The target was a bacterial acyl carrier protein.

Target sequence: MTDQDIRQAISEELERIAPDIDFGAVDPTSDLREELDIDSMDFLNFITALHQRLGIDIPELDYPKLTTLDGAAAYVAKTLGESAA

Starting minibinder sequence: SPYIPTRRDIREYRELLRELLEFHEEIVRELERRGAPEDRFIFLDWQTPLYAEDIEKYVRDGMIPKAKEFFRRFKRYMRALARR

The two are predicted to dock like this:
């Protein structure tokens, strides 16, 4: 998957959780909970959705790496690159 | 319209925060009993402040039942995590 494909997948799963997102206004380095006004269970549901959609395993200790849009995209790209070999 | 928390809302909030601290200790004890790796304690330490923020937001918006439902779901999740 390209970086654009990965960011599109992330955006789609976030829209399921917070359908009023204006992605043009989201700072990709800021905390998604704050940017999207979602709670911690919504964030955990987002992690589950990425796991199910992309087939990646995300250990709980890695969850903080996915708290921003840039962090989530980088994590997915790295994890898919390691798996696809 | 902005909601103004009542005195009852504030009492419920304080009780939920007290329950949060008791819950944190419960999970720490379970992790210790199971000999859990350091990663689990780090995750718990990260989650507890976020949970407190979520409760505060729900209470400020007058959504006490939603705060309680959130807390029940989170407790179930964390108890399951602690036992894995």
């Amino acid at each position: 998957m390209t970086d654009q494909d990965i960011r599109q997948a992330i955006s789609e799963e976030l829209e399921r959780i917070a359908p009023d997102i204006d992605f043009g206004a989201v700072d990709p380095t800021s905390d998604l909970r704050e940017e999207l006004d979602i709670d911690s269970m919504d964030f955990l549901n987002f992690i589950t959705a990425l796991h199910q959609r992309l087939g990646i395993d995300i250990p709980e200790l890695d969850y903080p790496k996915l708290t921003t849009l840039d962090g989530a995209a980088a994590y997915v790209a790295k994890t898919l690159g390691e798996s696809a070999a | 319209s902005p909601y103004i928390p009542t005195r009852r809302d504030i009492r419920e909030y304080r009780e939920l925060l007290r329950e949060l601290l008791e819950f944190h200790e419960e999970i720490v004890r379970e992790l210790e009993r199971r000999g859990a790796p350091e990663d689990r304690f780090i995750f718990l330490d990260w989650q507890t402040p976020l949970y407190a923020e979520d409760i505060e937001k729900y209470v400020r918006d007058g959504m006490i039942p939603k705060a309680k439902e959130f807390f029940r779901r989170f407790k179930r999740y964390m108890r399951a995590l602690a036992r894995r």

All structures and binding effects described here were computed, and none was measured.

The first variant carried Phe43Lys, in the binder's second helix, where the phenylalanine had rested against target Glu60 and Tyr63. Predicted affinity fell sharply. The variant could not be placed reliably on the target, so its contacts were unknown, but a flexible, charged chain was probably a poor replacement for the broad face of the ring.

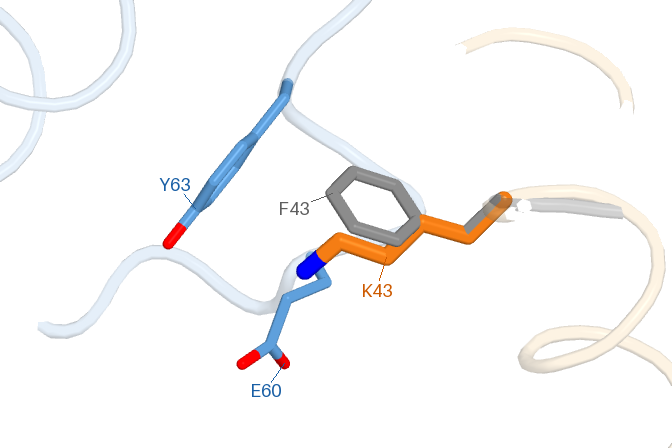
Phe43Lys is overlaid on the earlier pose, with the old side chain in gray, the new one in orange and target Glu60 and Tyr63 in blue. The close-ups each come from a single predicted structure, whose polar contacts are dashed; the text counts only contacts that most of the models share.

Leu50Gly, also made in the starting design, removed a second-helix side chain that lay against target Arg33. The calculation disfavored it and gave no dependable binding position. Glycine offers little packing surface and tends to loosen helices, and either effect could have contributed.

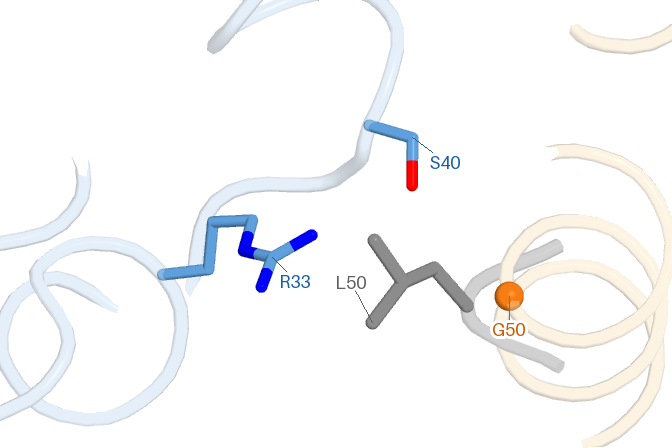
Leu50Gly is shown beside target Arg33 and Ser40.

Phe43Gly took away the binder ring that met target Glu60 and Tyr63. This variant was expected to be a weaker binder, and the starting sequence remained the working design. Gly43 made no lasting contact. Binder Arg40 replaced Arg84 in pairing with target Glu60, and binder Tyr51 reached target Leu44, while the salt bridge from binder Lys57 to target Asp37 disappeared. The new contacts apparently did not make up for the losses.

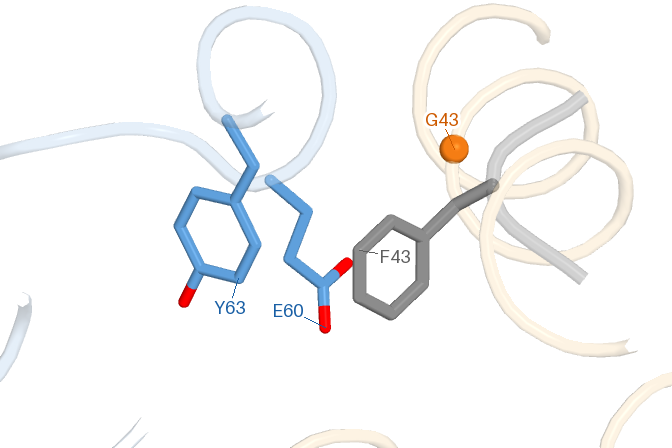
Phe43Gly is shown with target Glu60 and Tyr63.

In the binder's third helix, Phe70Thr replaced a ring that lay across target Asp39, Ser40 and Met41. Predicted affinity rose, and the variant became the working design. Thr70 kept contact with Met41 and donated a hydrogen bond to target Asp39. Elsewhere, binder Gln47 settled against target Leu44, and binder Asp54 came close to the like-charged target Asp39. A small side chain with a hydroxyl probably suited that carboxylate better than a bulky nonpolar ring had.

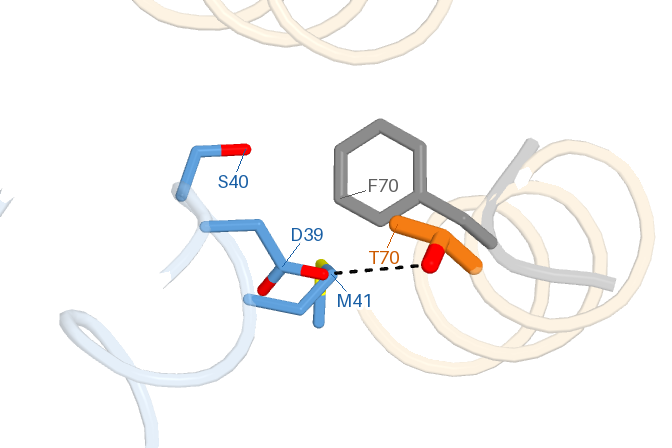
Phe70Thr appears with target Asp39, Ser40 and Met41.

Arg73Ala shortened a third-helix side chain that leaned on target Met41. The calculation showed no clear preference, and arginine was retained. Ala73 still touched Met41. Binder Thr70 and Phe74 lost contact with that methionine, but binder Tyr51 met both it and target Ser40 and hydrogen-bonded to the Met41 backbone. These gains and losses may have roughly cancelled.

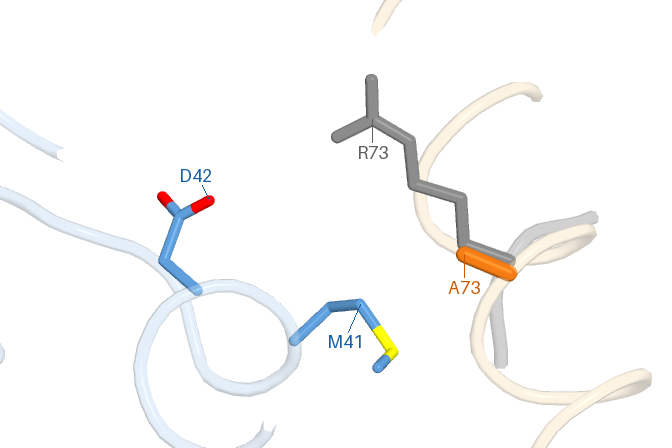
Arg73Ala is drawn near target Met41 and Asp42.

Phe43Ala left a methyl group in place of the binder ring that covered target Glu60 and Tyr63. By the model, this variant was far less likely to bind than the working design. No reliable complex emerged. Because alanine favors helices, the result suggested that position 43 needed the ring's packing, and that helix loosening alone had not accounted for the glycine result.

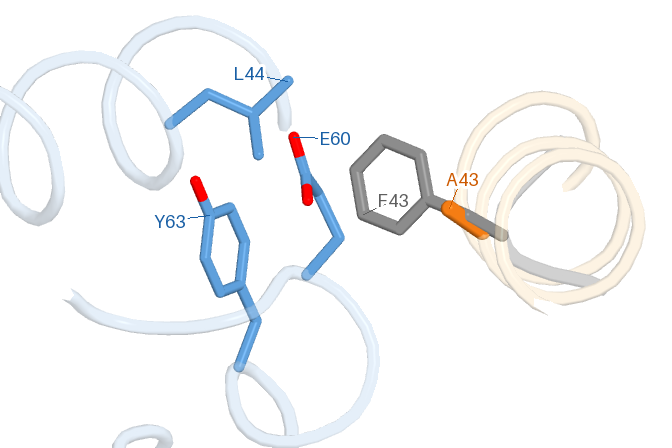
Phe43Ala is superimposed on the earlier pose beside target Leu44, Glu60 and Tyr63.

One turn along the second helix, Trp46Glu replaced an indole that sat against target Tyr63 and Pro64. The variant was predicted to bind much worse and was set aside. Its position on the target was uncertain. Aromatic rings stack well on proline and tyrosine, and this version of the binder may have depended on that packing.

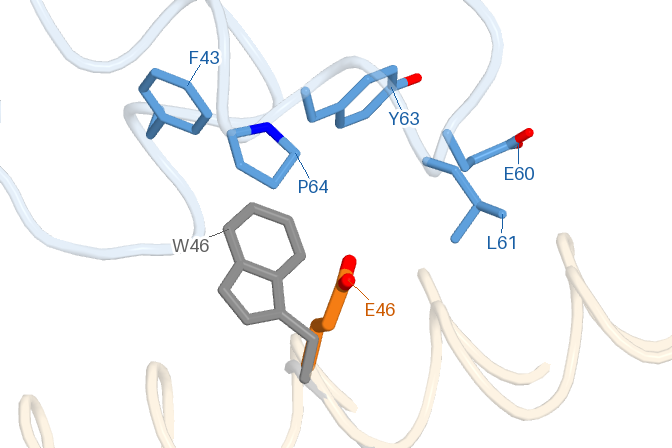
Trp46Glu is overlaid on the earlier pose among target Phe43, Glu60, Leu61, Tyr63 and Pro64.

Asp54Gly removed a second-helix carboxylate that lay against target Asp39 and Ser40 and hydrogen-bonded to both the backbone and the side chain of the serine. The calculation strongly disfavored the substitution, so aspartate stayed. There was no trustworthy complex to inspect, but the hydrogen bonds were plausibly worth more than any relief of repulsion from target Asp39. Glycine may also have destabilized the helix.

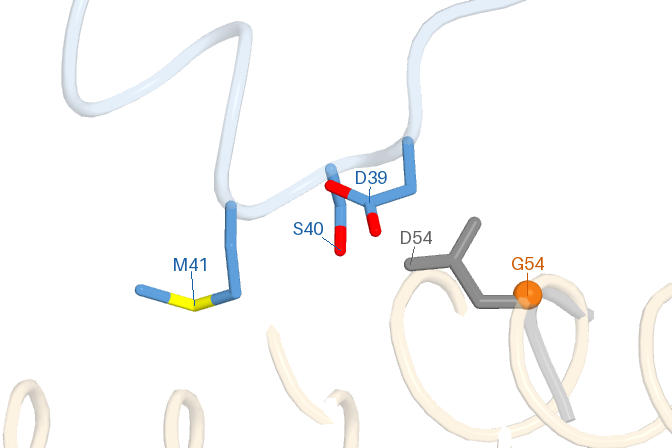
Asp54Gly is placed on the earlier pose with target Asp39, Ser40 and Met41.

Near the end of the third helix, Leu81Ile changed the branching of a side chain in contact with target Glu60. Predicted affinity was about the same, and leucine was kept. Ile81 only grazed Glu60, binder Trp46 shifted from target Tyr63 to Leu61, and binder Lys57 lost its salt bridge to target Asp37. The interface seemed able to absorb these adjustments.

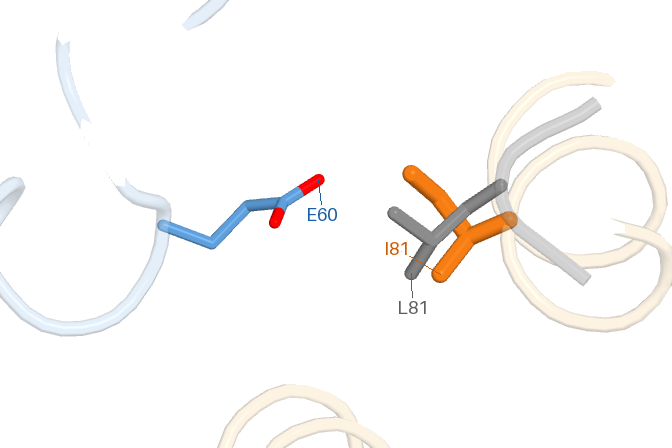
Leu81Ile is shown next to target Glu60.

Tyr51Leu altered a second-helix residue that only brushed target Ser40. The variant was expected to be a much stronger binder, and it became the working design, now carrying Tyr51Leu/Phe70Thr. Leu51 touched Ser40 just as lightly, so the contacts did not explain the gain. Leucine may have stabilized the helix or fitted better within the binder's own fold.

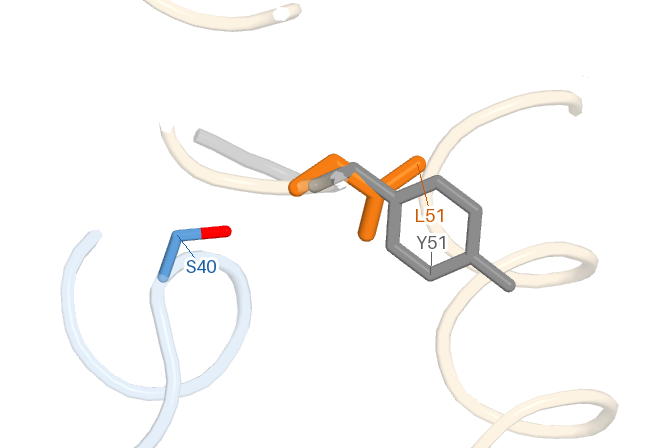
Tyr51Leu is drawn beside target Ser40.

Phe43Lys was then made in this new background, where the binder's ring contacted target Leu44, Glu60 and Tyr63. The variant was predicted to bind worse, and phenylalanine stayed. Lys43 lay along Glu60 and formed a salt bridge with it, and binder Trp46 also reached that glutamate. However, binder Arg84 lost its own bridge to Glu60, and binder Asp39 and Ile42 parted from target Leu61. Trading one ion pair for another apparently could not repay the lost packing.

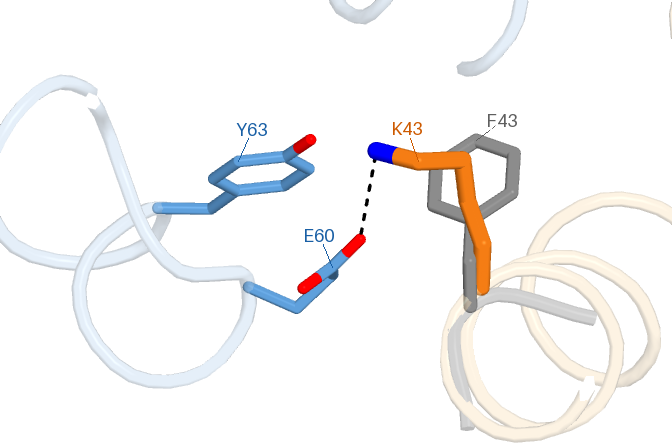
Phe43Lys is shown with target Glu60 and Tyr63, with the earlier binder overlaid on the new pose.

Phe74Trp enlarged a third-helix ring that rested on target Met41. By the model, the variant was about as likely to bind as the working design, and it was not adopted. Trp74 merely skimmed target Ser40, Met41 and Leu44. Binder Thr70 lost contact with Met41, and binder Arg73 lost a salt bridge to target Asp42. The extra bulk seemed to be tolerated without adding useful packing.

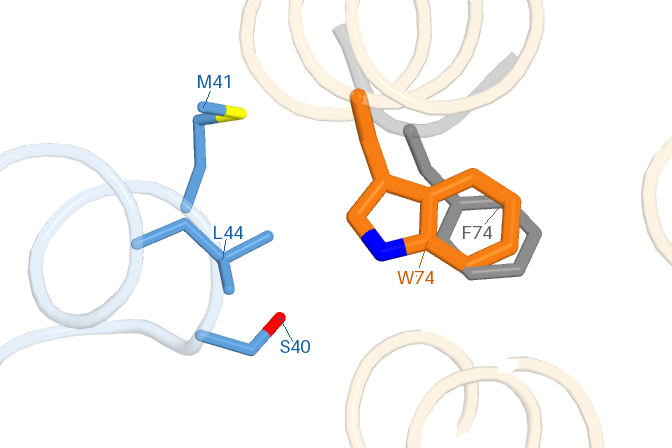
Phe74Trp appears with target Ser40, Met41 and Leu44.

Trp46Glu was repeated in the current working design, whose tryptophan lay against target Tyr63, Pro64 and Thr67. Predicted affinity hardly moved, and tryptophan was retained. Glu46 made only glancing contact with target Leu61 and Pro64. The same substitution had been strongly disfavored in a background that differed only at binder position 51, so Leu51 appeared to make the indole dispensable, although the contacts did not show how.

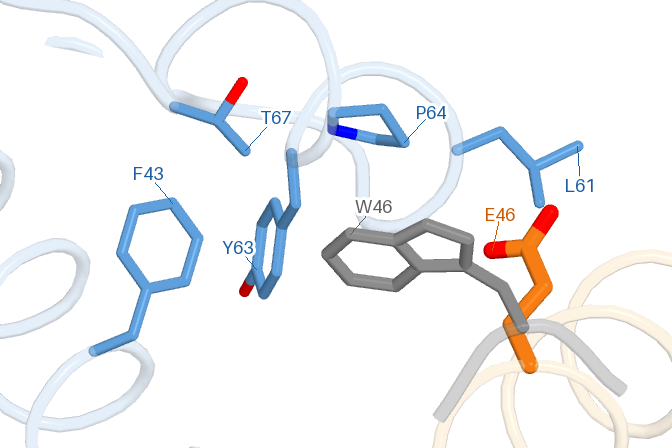
Trp46Glu is drawn among target Phe43, Leu61, Tyr63, Pro64 and Thr67.

Asp61Arg reversed the charge of a second-helix residue that had no persistent contact with the target. The calculation favored this variant, and the substitution joined the working design. Arg61 formed a salt bridge with target Asp37. The longer, positive side chain probably helped by reaching an acidic loop that aspartate would have tended to repel.

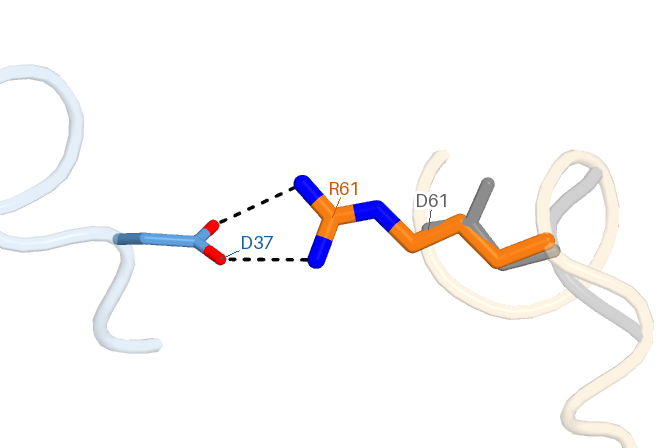
Asp61Arg is shown with target Asp37.

Thr70Tyr put a phenol ring where the binder's threonine had hydrogen-bonded to target Asp39 and touched Met41. Predicted affinity fell, and threonine was kept. Tyr70 pressed against both target residues but lacked the hydrogen bond. Binder Gln47 lost its contacts with target Ser40 and Leu44, although binder Asp54 no longer held its charge close to target Asp39. As with phenylalanine, a large ring seemed less suitable here than a hydroxyl held near the backbone.

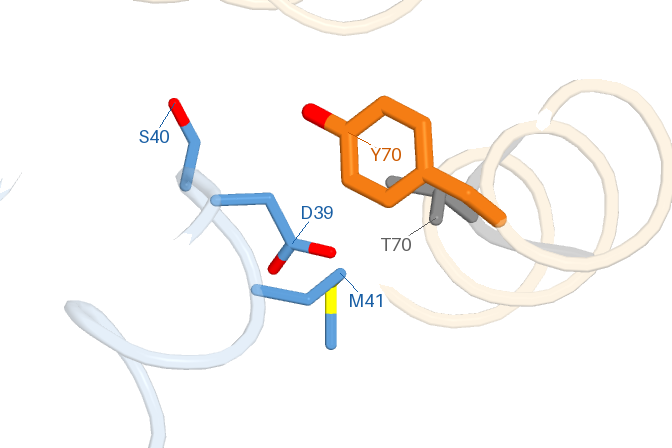
Thr70Tyr is drawn beside target Asp39, Ser40 and Met41.

Phe74Gly removed the binder's ring at position 74 from its place against target Met41. The variant was expected to bind about equally well, and the working design was left unchanged. Gly74 scarcely reached Met41. Binder Thr70 lost contact with that methionine, binder Arg73 lost a hydrogen bond to its backbone, and binder Gln47 left target Leu44. Together with the tryptophan result, this suggested that side-chain size mattered little at position 74.

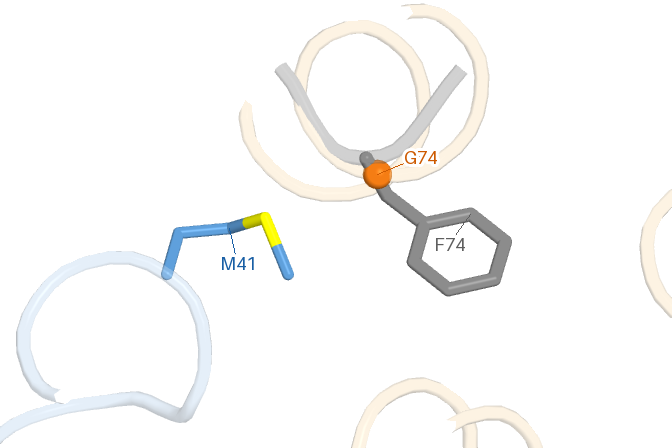
Phe74Gly appears next to target Met41.

The best design overall carried Tyr51Leu/Asp61Arg/Phe70Thr. It was predicted to bind far better than the starting design, and its interface was modelled with confidence.

Final minibinder sequence: SPYIPTRRDIREYRELLRELLEFHEEIVRELERRGAPEDRFIFLDWQTPLLAEDIEKYVRRGMIPKAKETFRRFKRYMRALARR

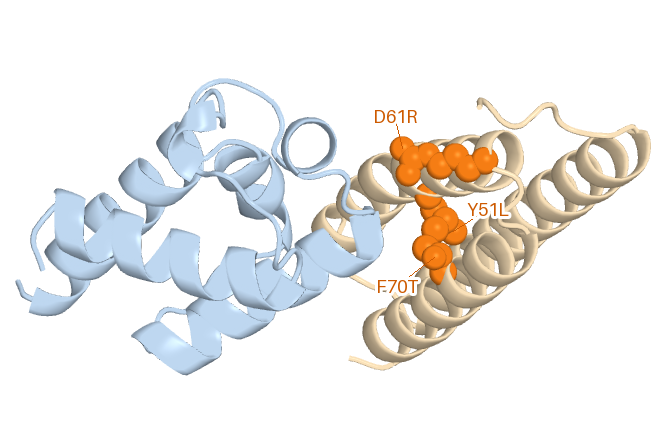
The whole final complex is shown with the target in pale blue, the binder in pale orange and the side chains that differ from the start as orange spheres.

Taken together, the predictions favored a binder that offered aromatic packing to one part of this target and polar partners to another. Against target Glu60 and Tyr63, they preferred phenylalanine at binder position 43 to lysine, alanine or glycine. Along the target stretch from Asp37 to Met41, they favored aspartate at binder position 54 to hydrogen-bond with Ser40, threonine at 70 to hydrogen-bond with Asp39, and arginine at 61 to pair with Asp37. Salt bridges from binder Glu53 and Asp54 to target Arg33, and from binder Lys57 to target Asp37, extended this modelled network.

The largest predicted gain came from leucine at binder position 51, which hardly touched the target. With it present, binder Trp46 could be exchanged for glutamate at little predicted cost, whereas with Tyr51 it could not. Binder positions 73, 74 and 81 tolerated the substitutions tried. The changes to avoid, by the model, were removing the ring at binder position 43, placing an aromatic ring at 70, and introducing glycine at 50 or 54.